# Side-chain changes in a minibinder against LuxR

The target is the regulatory protein LuxR from Enterobacteriaceae, or possibly one domain of it. Its site combines a largely hydrophobic helical face, neighbouring beta strands and the loops at their edges. The binder has 75 residues. All structures and binding effects described here are computed, and none has been measured.

Target sequence: MRDAQFLYIHTDSFFREFNPSPGDVIVLNITNANVFSHIMSHFALVYCRLIIMLPPQLTEKSGGKCLFPVFITDSINIHGLISYMIKAASAPVAFKKASVKEINLFKYVGHGYSVAELSCLMNIHEKSVYQIRRERLMKYGFRTQHPLAFLMSRDILNVSRVST

Starting binder: MKEKKELAAIIRKFNIRIDISAEKFLKKIKKRKKKNGDKRISAAEKISLAFMILAKAYPEGGDSAEKLLDDIDKL

The binder's third helix lies across the target's helix and strands, with its first and fourth helices alongside. The loop after its first helix runs beside the target's N-terminal strand. Each trial changes the binder and is compared with the parent sequence, the best design up to that point.

## Trial 1: Lys13 to Ala

Changing Lys13 to Ala leaves the ranking about level. This loop lysine sits near the target's Arg49, and alanine removes that pairing of like charges. However, the pose shifts, and binder Leu7 and Ile10 lose target Ile86 while binder Phe14 loses target Ala4. These losses may cancel any electrostatic relief. The parent sequence stays.

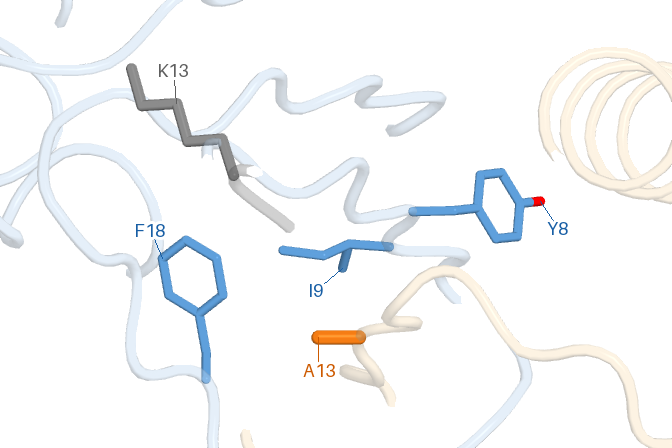
Lys13 to Ala, with the old binder laid onto the new pose, showing the old side chain in gray, the new in orange, and target Tyr8, Ile9 and Phe18 in blue. Here and below, any dashes link polar atoms that lie close in one sampled model; the description keeps to bonds found in a majority of the models.

## Trial 2: Phe51 to His

With Phe51 changed to His, the design ranks lower. From the third helix, phenylalanine rests against the target's Phe6, Leu7, Tyr8 and Met85. The variant has no reliable pose, but a smaller, polar ring is plausibly a poor match for this hydrophobic patch.

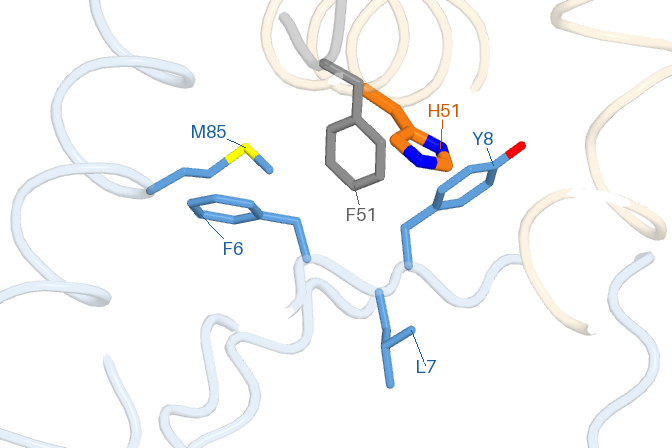
Phe51 to His beside target Phe6, Leu7, Tyr8 and Met85.

## Trial 3: Ile53 to Val

Ile53 to Val is predicted to improve binding. Isoleucine, on the third helix, touches the target's Ile78 and Ile82, whereas valine touches only Ile82. The lost contact does not explain the gain, though a shorter side chain may fit more easily against the target helix. Val53 enters the parent sequence.

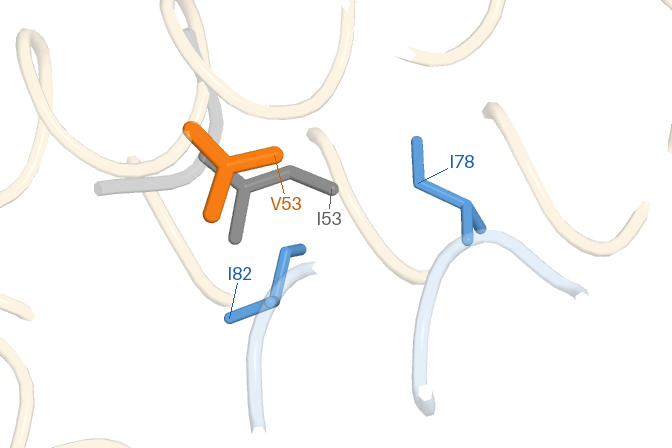
Ile53 to Val beside target Ile78 and Ile82.

## Trial 4: Phe14 to Leu, Lys46 to Glu and Leu54 to Phe

Together, Phe14 to Leu, Lys46 to Glu and Leu54 to Phe rank far lower. In the parent sequence, Phe14 nestles among target Ala4, Gln5, Phe6, Val25 and Ala89. Lys46 hydrogen-bonds to the backbone of target Asp74 and Ile76, and Leu54 meets target Phe6 and Met85. Glutamate cannot donate those bonds, and the other changes reshape hydrophobic contacts. The new pose is uncertain, and no single change can be blamed.

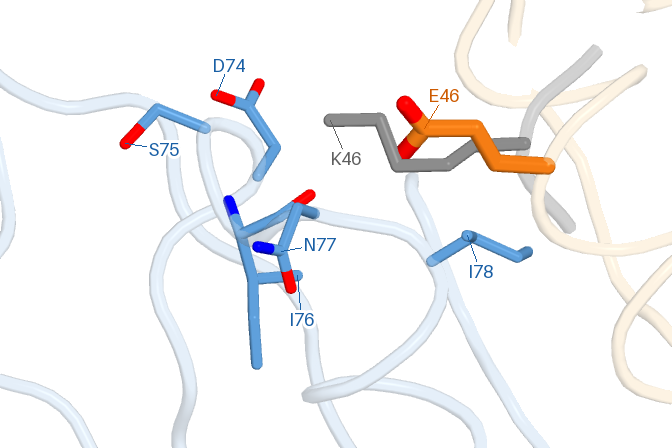
Lys46 to Glu beside target Asp74 through Ile78.

## Trial 5: Asn15 to Gly

Asn15 to Gly comes out behind in the prediction. The backbone hydrogen bond from this loop position to target Ala4 survives, but the pose moves and binder Phe14 loses target Val25. Glycine's flexibility may loosen the loop that positions the ring.

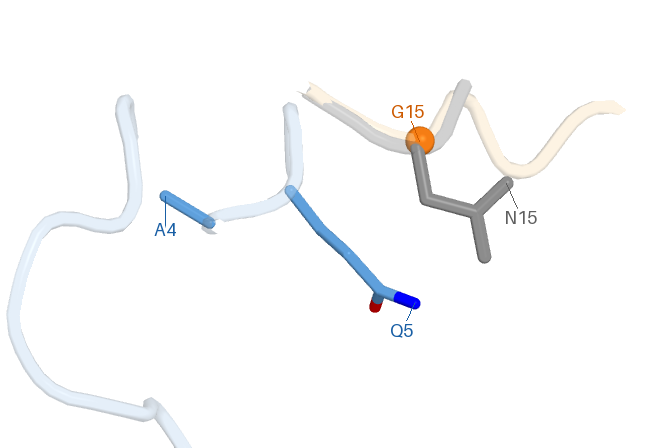
Asn15 to Gly beside target Ala4 and Gln5.

## Trial 6: Ile10 to Met, Lys46 to Met and Val53 to Met

Changing Ile10, Lys46 and Val53 all to Met is expected to reduce affinity sharply. Ile10 originally touches target Ile86 and Ala89, and Val53 touches target Ile82. Methionine replaces these branched side chains with flexible ones, and cannot make Lys46's hydrogen bonds. No dependable pose emerges, and the effects cannot be separated.

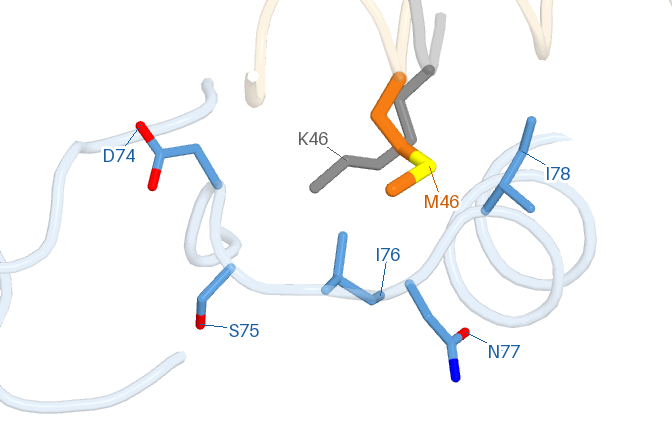
Lys46 to Met beside target Asp74 through Ile78.

## Trial 7: Leu54 to Ala

Leu54 to Ala is far inferior by the score. Leucine reaches from the third helix to the target's Phe6 and Met85, bridging strand and helix. The variant cannot be placed with confidence; alanine's lone methyl group probably leaves that hydrophobic space unfilled.

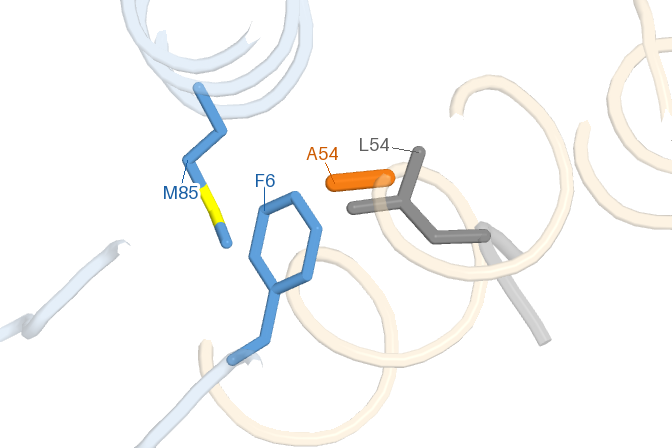
Leu54 to Ala beside target Phe6 and Met85.

## Trial 8: Phe14 to Tyr and Val53 to Ile

The pairing of Phe14 to Tyr with Val53 to Ile ranks lower. Tyrosine gains hydrogen bonds to target Arg49 and the backbone of Ala89, but loses Gln5 and Val25. Ile53 regains target Ile78. Because this undoes the gain of trial 3, the decline cannot be assigned to tyrosine.

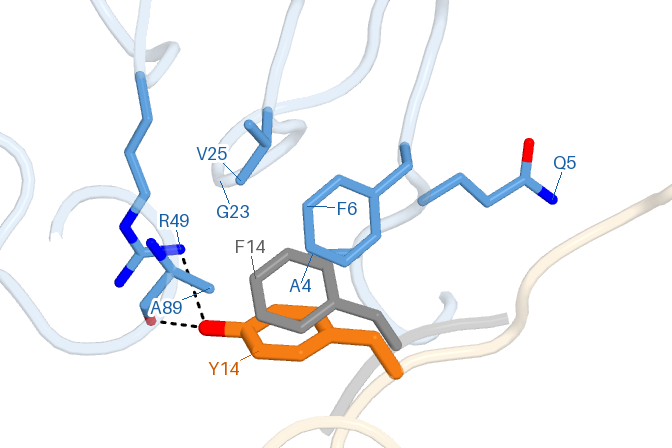
Phe14 to Tyr among target Ala4, Gln5, Phe6, Val25, Arg49 and Ala89.

## Trial 9: Glu3 to Arg and Leu54 to Ala

Glu3 to Arg with Leu54 to Ala comes out far behind in the prediction. Glu3, in the first helix, has no persistent target contact to lose, and the variant's pose is unresolved. Removing Leu54's contacts with target Phe6 and Met85 is probably explanation enough, as in trial 7.

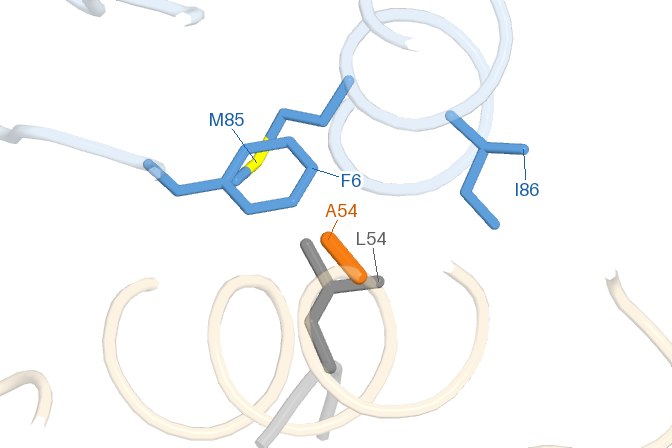
Leu54 to Ala beside target Phe6, Met85 and Ile86.

## Trial 10: Glu3 to Ala, Leu7 to Pro and Leu69 to Glu

Combining Glu3 to Ala, Leu7 to Pro and Leu69 to Glu is predicted to impair binding. Position 3 stays clear of the target. Glu69, on the fourth helix, keeps leucine's contact with target His79 and adds a hydrogen bond to it. Pro7 loses target Ile86, and the shifted binder gives up loop contacts with target Ala4, Val25 and Ala89. Proline may disrupt the first helix, though its effect is not isolated.

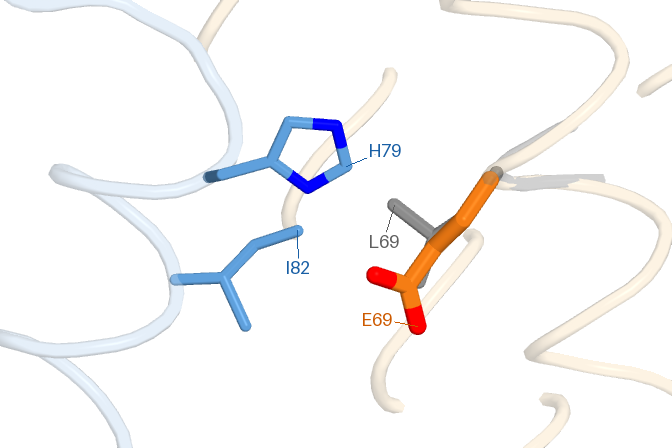
Leu69 to Glu beside target His79 and Ile82.

## Trial 11: Ile10 to Leu and Leu69 to Thr

The design carrying Ile10 to Leu and Leu69 to Thr is inferior by the score. Leu10 keeps target Ala89 but trades Ile86 for Ser90. Thr69 keeps target His79 and adds Ile78. Either the move toward a polar neighbour at position 10 or the smaller, more polar residue at 69 could be the cost.

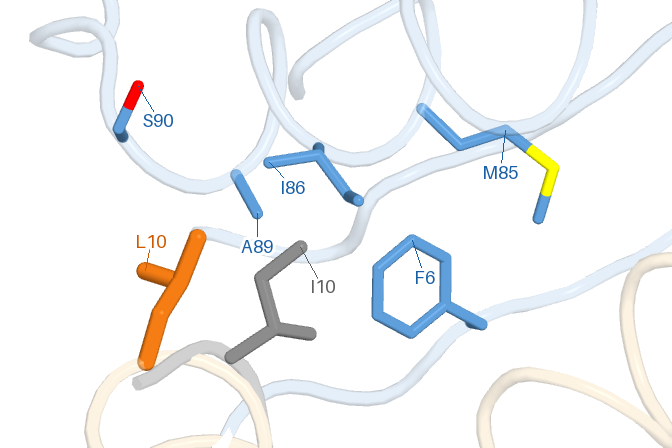
Ile10 to Leu beside target Met85, Ile86, Ala89 and Ser90.

## Trial 12: Glu3 to Ile and Ile47 to Val

Glu3 to Ile with Ile47 to Val comes out ahead in the prediction. Neither residue at position 3 holds a lasting target contact. Val47, on the third helix, keeps target Tyr8, Val27 and Met53 while leaving the polar Asn29. Binder Met1 gains target Ile82 and binder Ala50 gains Met85, although binder Ala43 loses target Asp74. The smaller valine may let the helix settle closer, but credit belongs to the pair. Both changes join the parent sequence.

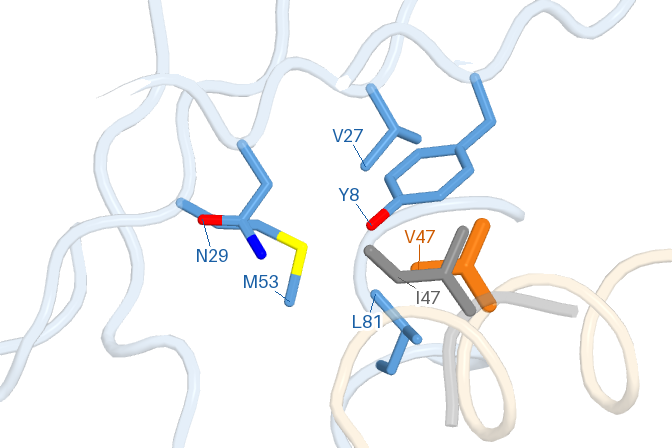
Ile47 to Val among target Tyr8, Val27, Asn29, Met53 and Leu81.

## Trial 13: Asn15 to Gly

On the updated parent sequence, Asn15 to Gly again ranks lower. Backbone hydrogen bonds to target Ala4 and Phe6 persist, but the contact with Gln5 disappears, and binder Ala50 loses target Met85. As in trial 5, asparagine seems to offer more than backbone pairing, perhaps a steadier loop.

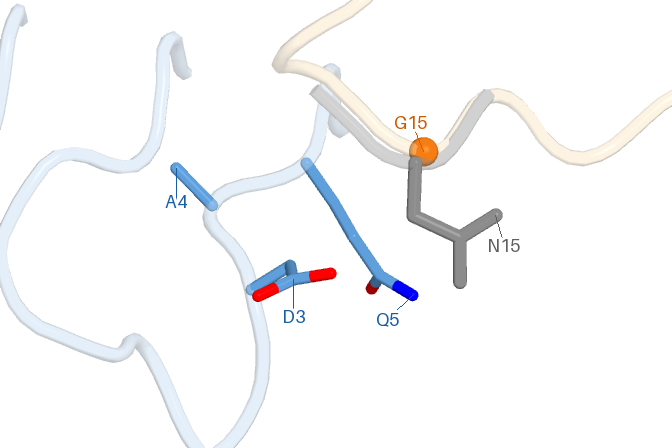
Asn15 to Gly beside target Asp3, Ala4 and Gln5.

## Trial 14: Phe14 to Asn

Phe14 to Asn is expected to reduce affinity. The small polar amide keeps none of the ring's contacts with target Ala4, Gln5, Phe6, Val25 and Ala89. The binder shifts, and its Asn15 loses the backbone bond to target Ala4. This suggests that the ring anchors the surrounding loop.

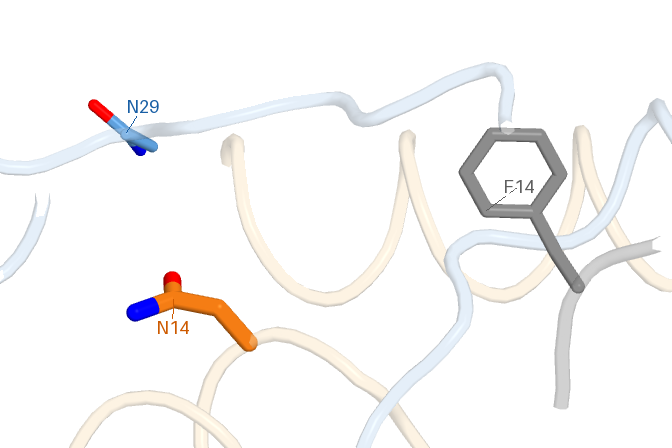
Phe14 to Asn near target Asn29, with the old binder laid onto the new pose.

## Trial 15: Asn15 to His, Lys46 to Arg and Ala50 to Ile

Binding is predicted to be greatly impaired by Asn15 to His, Lys46 to Arg and Ala50 to Ile together. His15 keeps only the backbone bond to target Phe6, and Arg46 only the bond to target Ile76. Ile50 keeps target Leu81 but exchanges Ile82 and Met85 for Ile78. The pose shifts and the first helix's contacts rearrange. Extra bulk at position 50 may displace the binder, though all three changes could contribute.

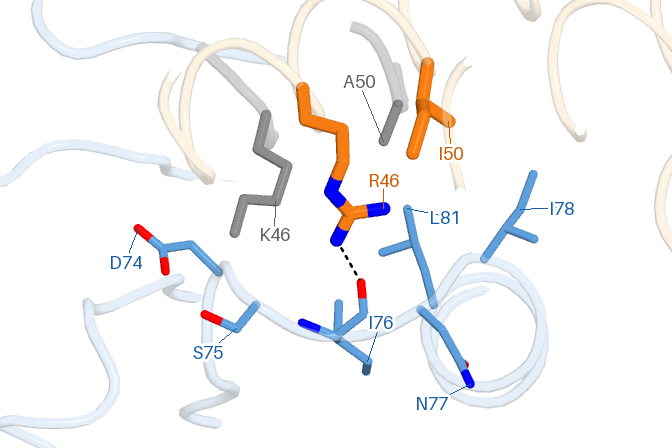
Lys46 to Arg and Ala50 to Ile near target Asp74 through Ile78 and Leu81, with the old binder laid onto the new pose.

## Trial 16: Phe14 to Met and Lys46 to Met

The combination of Phe14 to Met and Lys46 to Met ranks far lower. Met14 only grazes target Phe6 and Tyr8. Met46 lies against target Ile76, Asn77, Ile78 and Leu81, but lacks lysine's hydrogen bonds. The pose moves, and binder Asn15 loses its bond to target Phe6. The added nonpolar contact apparently cannot offset these combined losses.

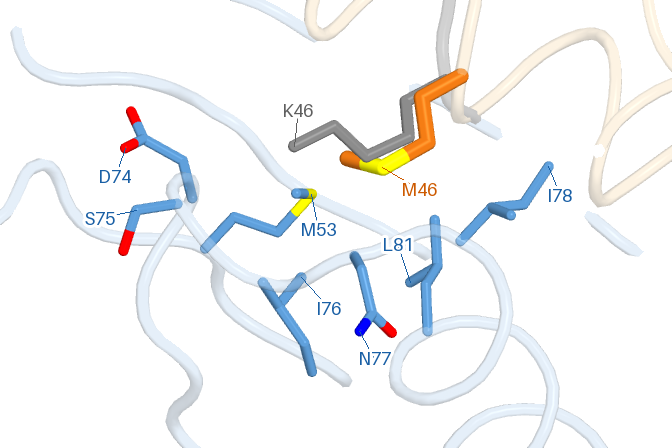
Lys46 to Met near target Met53, Asp74 through Ile78 and Leu81.

## Trial 17: Leu54 to Ile

Leu54 to Ile is expected to reduce affinity substantially. Leucine touches target Phe6, Met85 and Ile86, whereas its isomer keeps no consistent contact and the binder shifts. Isoleucine branches nearer the backbone, so, taken with the alanine result, this position appears to need leucine's reach and shape as well as its hydrophobicity.

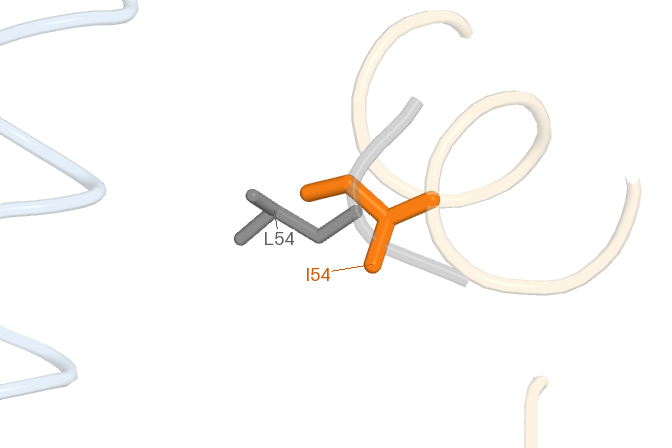
Leu54 to Ile, with the old binder laid onto the new pose and no target residue close enough to draw.

## Trial 18: Ile10 to Phe, Lys33 to Met and Ala44 to Gln

With Ile10 to Phe, Lys33 to Met and Ala44 to Gln, the design is far superior by the score. Phe10 leaves target Ala89 and Ser90 for Ile86, a good nonpolar partner for a ring. Position 33, in the second helix, stays off the interface, and Gln44 keeps alanine's contact with target Tyr8. Binder Ile3 now meets target His79, Ile82 and Ser83, while binder Met1 loses Ile82 and Val47 loses target Val27. Better seating of the first helix may explain the gain, but no change is tested alone. All three enter the parent sequence.

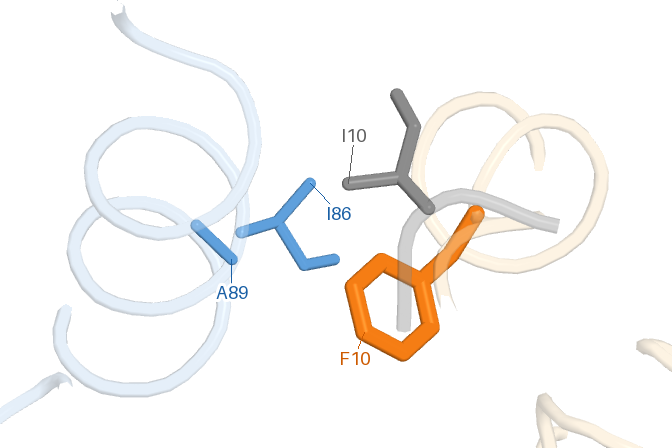
Ile10 to Phe near target Ile86 and Ala89, with the old binder laid onto the new pose.

## Trial 19: Phe14 to Ala and Asp73 to Gln

Phe14 to Ala with Asp73 to Gln falls far behind in the prediction. Ala14 merely brushes target Phe6, and Gln73, on the fourth helix, loses aspartate's hydrogen bond to target His79. Binder Gln44 gains a hydrogen bond to target His10, and Lys46 replaces Leu49 against target Ile78, without making up the deficit. Losing the ring fits trial 14, though both changes may matter.

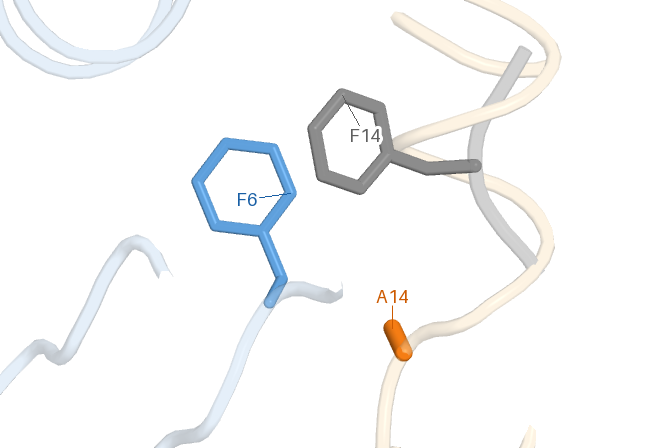
Phe14 to Ala beside target Phe6.

## The final design

The best design comes from trial 18. It ranks far higher than the start and has a confidently predicted interface. It carries Glu3 to Ile, Ile10 to Phe, Lys33 to Met, Ala44 to Gln, Ile47 to Val and Ile53 to Val.

Final binder: MKIKKELAAFIRKFNIRIDISAEKFLKKIKKRMKKNGDKRISAQEKVSLAFMVLAKAYPEGGDSAEKLLDDIDKL

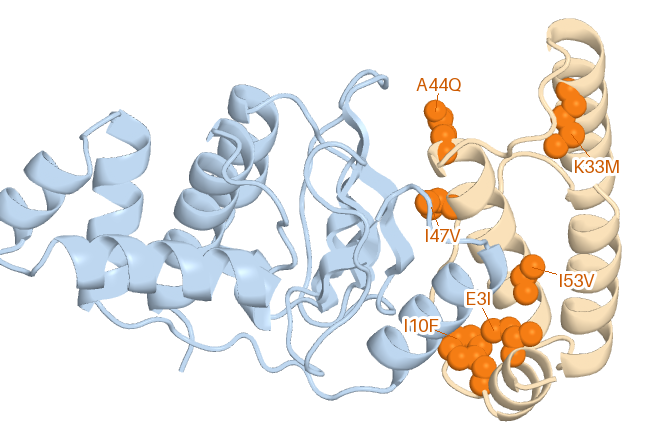
The final complex, with the target in pale blue, the binder in pale orange and side chains that differ from the start as orange spheres.

## What this target wants from a binder

The predictions favor a closely fitted hydrophobic centre around the target's Phe6 and Met85. On the binder, that means phenylalanine at 14 and 51 and leucine at 54, each supported by single changes. Compact residues suit the rest of that face: valine at 53 and, on evidence from combined changes, valine at 47 and alanine at 50. Binder Ile3, Leu7 and Phe10 cover the target helix from His79 to Ile86 with nonpolar side chains, though their separate contributions are unknown.

At the edges, the favored design keeps Asn15 paired with the target's N-terminal strand, Lys46 donating hydrogen bonds to the backbone of target Asp74 and Ile76, and Asp73 bonded to target His79. The last two are changed only in combinations, so their importance is less certain.

The predictions disfavor polar replacements such as Asn14 and His51, glycine at 15, and alanine or isoleucine at 54. Proline in the first helix and bulk at 50 also warrant caution. Added contacts alone do not ensure a higher rank; the favored designs preserve the central fit and its bordering hydrogen bonds together.